Designing a minibinder for a ribonuclease HI family protein

A tryptophan on a surface loop offers a broad aromatic face to any binder that approaches this site. It belongs to the target, a ribonuclease HI family protein from Nitrospirota. The binder is a 63-residue miniprotein that presents two helices.

Target sequence: MEQRNQMDQTVCLRRRERRPPATIKSALSEIAPSRSSDCIEVWYDGCCEPVNPGGNAACGIVIKRGGQVLWQESRYIGSGPAMSNNVAEYGGMIAALEYLIEKGLTHFPVVLHGDSMLSVRQMTGEWRIKGGRYLPYYLKAKELARQFSDITFLWIPREENAEADTLSKAVLKEQGIRFRIQKEENGVGGRRP

Starting binder: SEIEVRYLRIEIRQDREYLRESEAQARVLRRSGTAQERRINREALRELRQNLRDLEAALRRYQ

Computed backbone of the complex, before any changes:
């Protein structure tokens, strides 16, 4: 009964007010028909290094349309006590939305892929945001998202977000900022290659 | 789903590490920090604890 994946390959819903997010079809084993070349896909990721919170926040954004890269960026956000990986995550989301608004692309279907369950669930409304230093960024992202006619926020495993992850770290590496090192392995201190 | 549970556990583990680091920083700042530094650290701790509560509650719903 709650299995909306019983829909056929045709247009699935007549009731637009009640339709689920953009994943109307059962997607797991289904090969989607070729997407319209108008569909826009975003991948974003944020990081805060070498400490979180309080380090250097940066984000990475990749935007594709019809499978081709439309835009990508490695963006430094800021440093200091107000910065965190969550601020950076929302920063990437905001940067992508602002780019699409500036380019006049708000009437195309847009899917944003993020690998943080916290932020994605907050944007979908599944989780309430109760405050924090990223609250203004969340509110900004929601305001921007309202300008889109068909927008979906989708959680993905981090292994599927590698391009955005790499970009999020690229600007910090260019600035010589040290990264956290896993506990079992210490990097060479002090000098940067 | 099982994938979501797996990645919730990973996200929780990572945030617990951040919390422990912020708690260690609090001990340093108690000895040698400014009032502003201590206040900022307390705000970060509050946020991390709240985020963990949300993630852990979500994980419990899958169990």
């Amino acid at each position: 009964m709650e299995q909306r994946n019983q829909m056929d390959q045709t247009v699935c819903l007549r009731r637009r007010e009640r339709r689920p997010p953009a994943t109307i079809k059962s997607a797991l084993s289904e090969i989607a028909p070729s997407r319209s070349s108008d569909c826009i896909e975003v991948w974003y990721d944020g990081c805060c290094e070498p400490v979180n919170p309080g380090g250097n926040a940066a984000c990475g954004i990749v935007i594709k349309r019809g499978g081709q890269v439309l835009w990508q960026e490695s963006r430094y956000i800021g440093s200091g006590p107000a910065m965190s990986n969550n601020v950076a995550e929302y920063g990437g989301m905001i940067a992508a939305l602002e780019y699409l608004i500036e380019k006049g692309l708000t009437h195309f279907p847009v899917v944003l892929h993020g690998d943080s369950m916290l932020s994605v669930r907050q944007m979908t409304g599944e989780w309430r945001i109760k405050g924090g230093r990223y609250l203004p960024y969340y509110l900004k992202a929601k305001e921007l998202a309202r300008q889109f006619s068909d927008i979906t926020f989708l959680w993905i495993p981090r292994e599927e977000n590698a391009e955005a992850d790499t970009l999020s770290k690229a600007v910090l590496k260019e600035q010589g900022i040290r990264f956290r090192i896993q506990k079992e392995e210490n990097g060479v201190g002090g000098r940067r290659p | 789903s099982e994938i979501e549970v797996r990645y919730l556990r990973i996200e929780i583990r990572q945030d617990r590490e951040y919390l422990r680091e912020s708690e260690a920083q609090a001990r340093v700042l108690r000895r040698s920090g400014t009032a502003q530094e201590r206040r900022i650290n307390r705000e970060a701790l509050r946020e991390l604890r709240q985020n963990l509560r949300d993630l852990e509650a979500a994980l419990r719903r899958y169990q």

All structures and effects on binding here are computed predictions, not measurements. Each design edits the parent sequence, the best binder so far, and is compared with it. Edits always refer to binder residues.

Design 1. Do Q50D and D54L hurt or help binding?

Result: They are predicted to help greatly, and this becomes the parent sequence. On helix 2, leucine replaces aspartate against target W127, probably a better match because it covers the ring without burying a charge. Position 50 only grazes target K130 before and after.

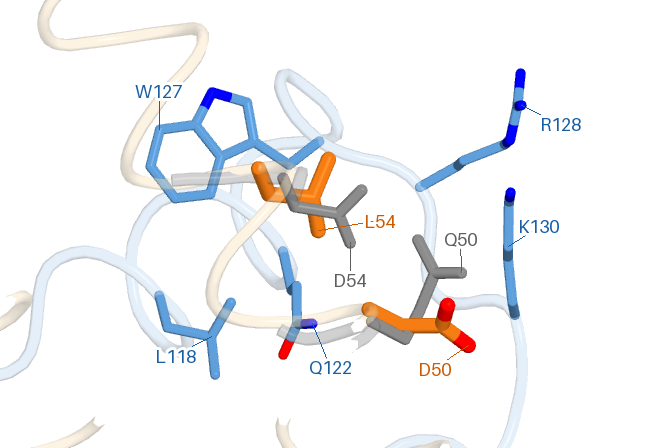
D54L and Q50D near target W127 and K130, with old side chains gray, new ones orange and target residues blue. Dashes in these pictures mark polar contacts in a single prediction; the text goes by what most predictions agree on, which may be fewer bonds.

Design 2. How do E4M and R13Q rate as modifications?

Result: Neutral, by prediction, so the parent stays. On helix 1, methionine keeps glutamate's contacts with target M117 and W155 but loses its salt bridge to R121. Binder Y62 gains a hydrogen bond to that arginine, perhaps compensating. Neither residue at 13 steadily touches the target.

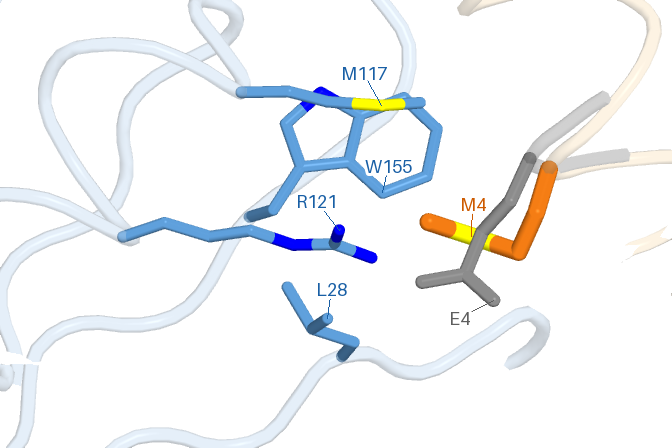
E4M beside target M117, R121 and W155.

Design 3. What do R9Q, R13N and N51Y do to recognition of the target?

Result: Predicted recognition suffers badly. Positions 9 and 13 make no lasting contact. On helix 2, N51 touches target L118 and hydrogen-bonds to Y134, whereas tyrosine lies against L118 and W127. The binder shifts, and its E11 loses hydrogen bonds to target S116 and M117. The ring may be too bulky here.

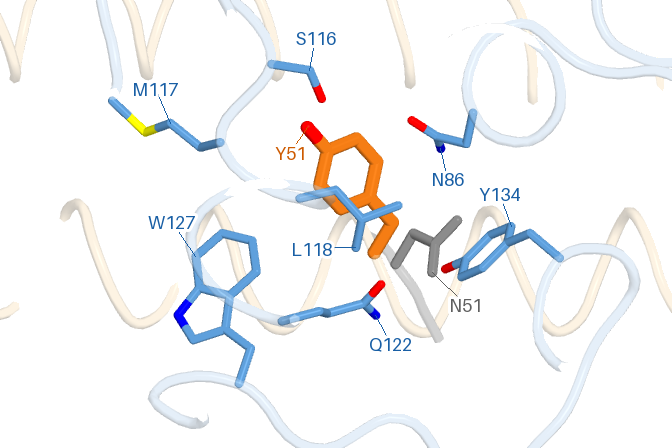
N51Y among target L118, W127 and Y134.

Design 4. Where does the Y7G, E11I variant rank against the parent?

Result: Far below it in predicted binding, with no reliable placement on the target. In the parent, Y7 rests against target W155, P157 and E159, while E11 hydrogen-bonds to S116 and the backbone of M117 and L118. Glycine offers no ring and isoleucine no polar group, so either could unseat helix 1.

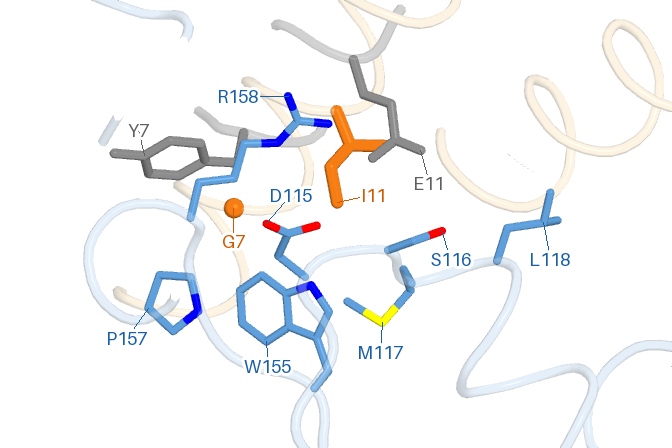
Y7G and E11I near target S116, M117, W155 and P157.

Design 5. How do I3A and N51I affect the favourability of binding?

Result: Computed favourability goes up, and both edits carry forward. Alanine still touches target W155. Isoleucine gives up the hydrogen bond to Y134 but offers L118 a nonpolar partner. Meanwhile, binder Y7 turns from target P157 and E159 toward M117, and binder R6 pairs with E159. Either edit could account for the gain.

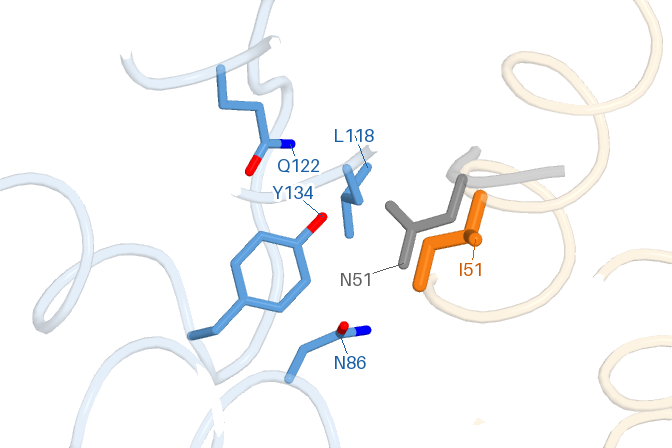
N51I beside target L118 and Y134.

Design 6. Do E4D and R6K help binding or hurt it?

Result: They are predicted to hurt severely, leaving no dependable bound arrangement. Both charges survive, but E4's reach to target M117, W155 and R121 shortens, and lysine replaces the arginine paired with E159. Since methionine is tolerated at 4, length may matter more than charge there, although R6K could also contribute.

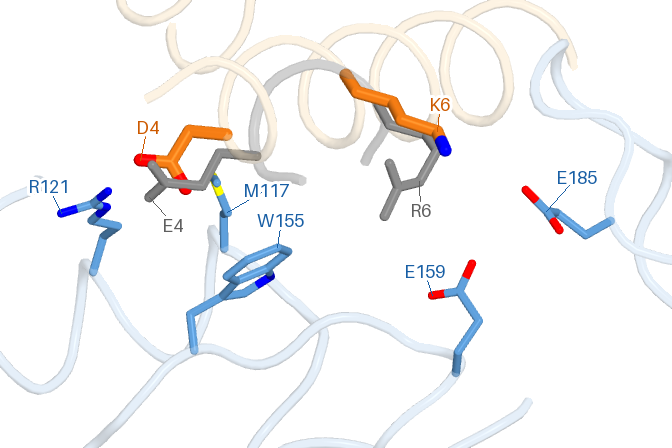
E4D and R6K near target R121, W155 and E159.

Design 7. How would you rate Y18V with I51K?

Result: Very harmful, by prediction, and the binder's position becomes uncertain. Valine removes the helix 1 ring that lies against target N52 and R180, while lysine brings a charge to L118. Either could plausibly spoil the fit.

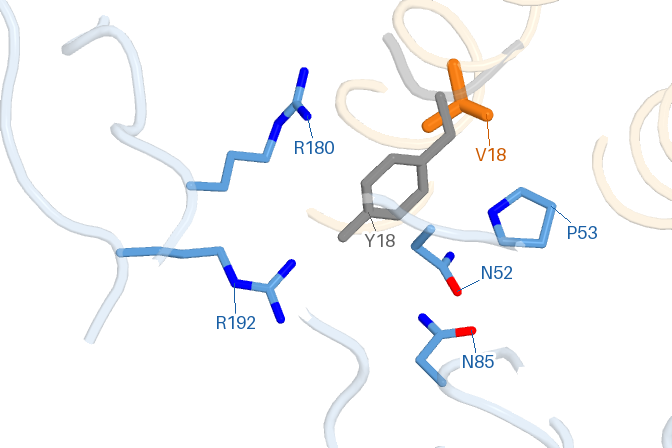
Y18V near target N52 and R180, with the variant laid onto the earlier design's pose.

Design 8. How well does the binder recognise the target with E17G and Y18R?

Result: Predicted recognition suffers. Glycine loses E17's salt bridge to target R180, and arginine at 18 keeps only the contact with N52. Helix 1 thus gives up two holds on R180, and glycine may also loosen the helix.

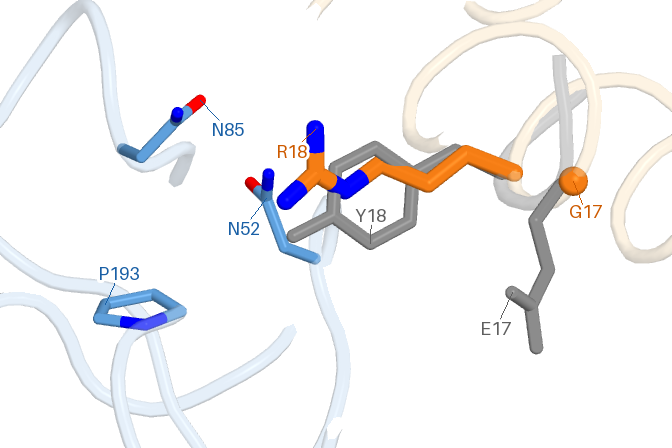
E17G and Y18R near target N52 and N85, with the old binder laid onto the new pose.

Design 9. How does Y18R with R60A compare with the parent?

Result: It falls below the parent in predicted binding. R18 puts a positive charge near target R180, and binder E21 loses its bridge to that residue, as does R6 to target E159. Position 60 has no lasting contact, so Y18R, shared with design 8, is the likelier cause.

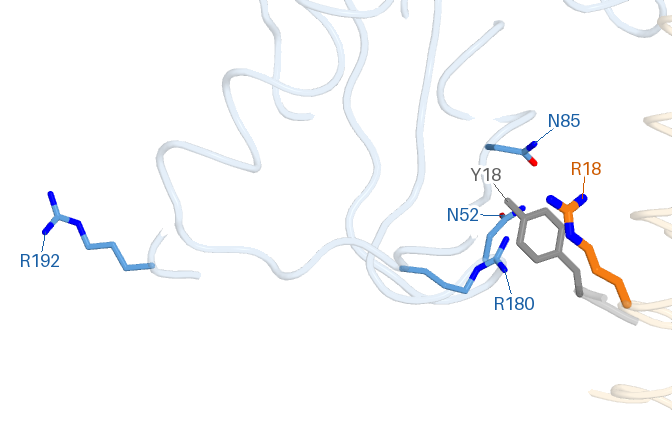
Y18R near target N52 and R180.

Design 10. Is binding more or less favourable with I40D, D50Q and I51N?

Result: Computed favourability is essentially unaffected, so the parent stays. On helix 2, aspartate still touches target P81, Q50 gains a hydrogen bond to the G131 backbone, and N51 recovers its bond to Y134. Position 51 apparently accepts either isoleucine or a neutral amide.

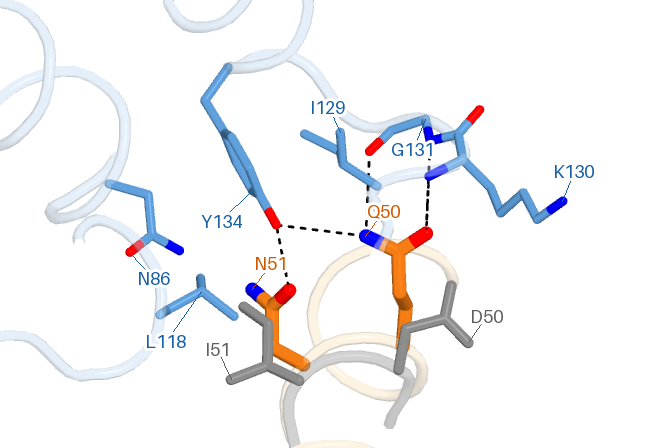
I51N and D50Q near target L118, G131 and Y134.

Design 11. Does combining D50Q with I51D hurt or help?

Result: It is predicted to hurt binding greatly. Q50 again bonds to target G131, and D51 bonds to N86 and Y134, but the binder shifts and loses helix 1 contacts with W155 and E159. D50Q is tolerated in design 10, which points to the cost of burying a charge beside L118, despite the added hydrogen bonds.

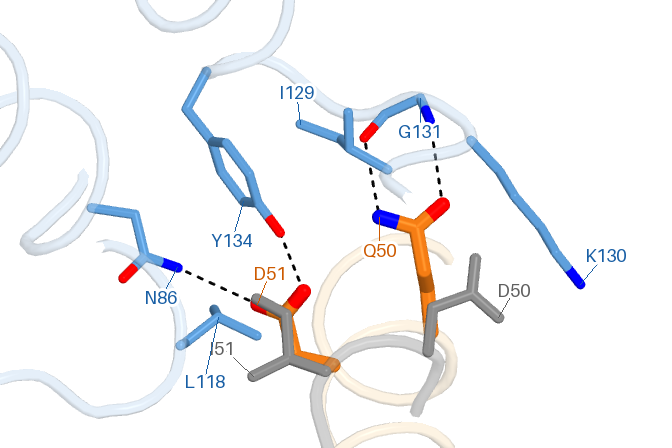
I51D and D50Q near target N86, L118, G131 and Y134.

Design 12. How do Y7H, A44S and R53E rate together?

Result: Beneficial, by prediction, and all three enter the parent sequence. Histidine keeps a ring against target M117 and W155, though it loses tyrosine's backbone hydrogen bond. On helix 2, serine bonds to R133, which alanine only brushes, and E53 lightly meets R128. Both changes plausibly suit this basic loop, but no edit is isolated.

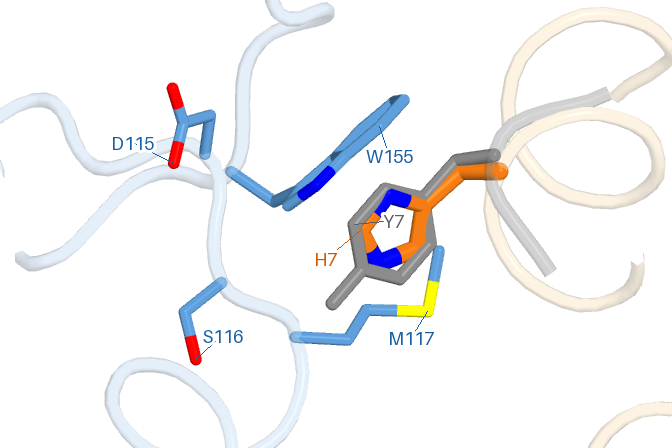
Y7H beside target M117 and W155.

Design 13. What happens to recognition with Y18L and D50Y?

Result: Predicted recognition suffers badly. Leucine scarcely reaches target N52 and R180, and binder E17 loses its bridge to R180. Y50 keeps aspartate's contact with K130 and adds a bond to the R128 backbone, but the binder shifts. Losing one ring or accommodating the other could be responsible.

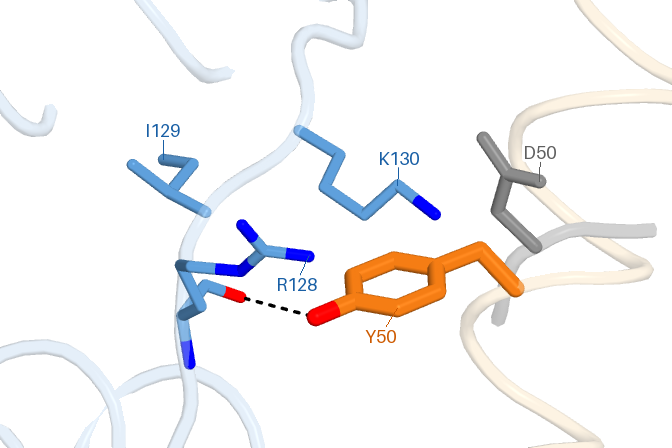
D50Y beside target R128, I129 and K130.

Design 14. Where should the E17V, E21M variant be ranked?

Result: Below the parent in predicted binding. Both helix 1 glutamates form salt bridges with target R180, and neither nonpolar replacement holds any contact. With Y18 retained, this suggests that the acids matter in their own right.

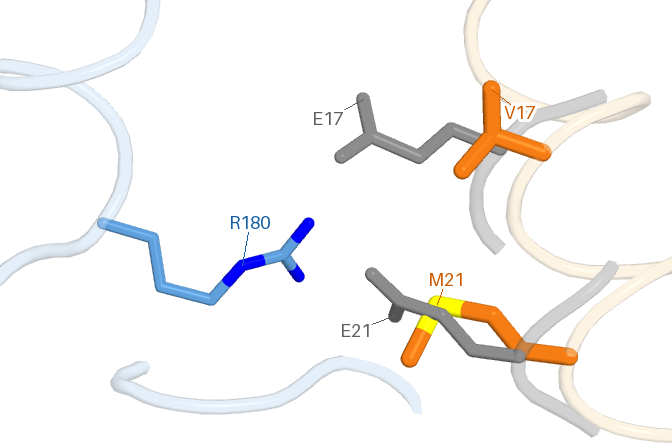
E17V and E21M near target R180.

Design 15. How does binding favourability respond to E47A and L54D?

Result: Computed favourability drops sharply, and no convincing complex emerges. Alanine removes the helix 2 glutamate that lies along target G132 to Y134 and holds R133 through a salt bridge and a backbone hydrogen bond. Aspartate returns a charge to W127. Both losses may contribute.

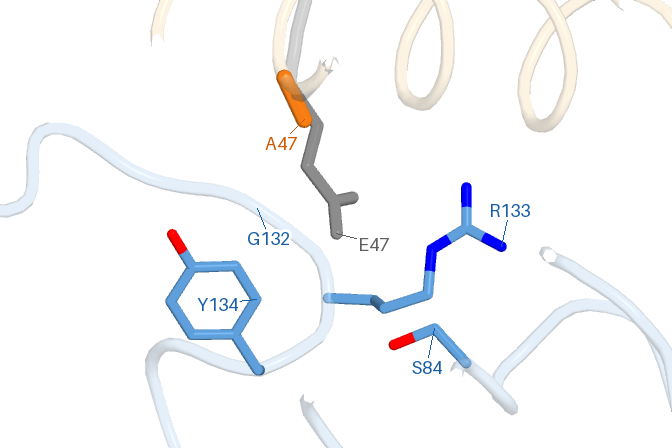
E47A near target G132, R133 and Y134, with the variant laid onto the earlier design's pose.

Design 12 is the best overall, with a confidently modelled interface and far better predicted binding than the start. It carries I3A, Y7H, A44S, Q50D, N51I, R53E and D54L.

Final binder: SEAEVRHLRIEIRQDREYLRESEAQARVLRRSGTAQERRINRESLRELRDILELLEAALRRYQ

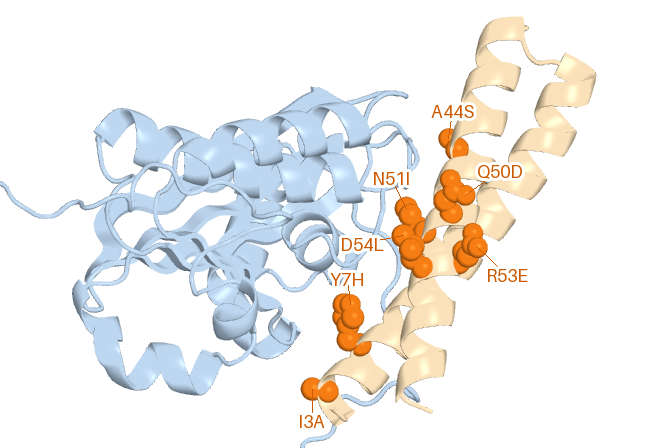
The final complex, with the target pale blue, the binder pale orange and side chains that differ from the start as orange spheres.

On helix 1, the predictions favor a long side chain at 4 and a ring at 7 against target M117 and W155. They also favor keeping E11, which finally pairs with target R158, and surrounding target R180 with E17, Y18 and E21. On helix 2, they favor S44 and E47 at target R133, isoleucine or asparagine at 51 beside L118, and nonpolar L54, L55 and A58 over W127.

Although most edits are tested in combination, the predictions argue against charge or a large ring at 51, an acid at 54, replacing Y18, and stripping away the acids that meet the target's arginines.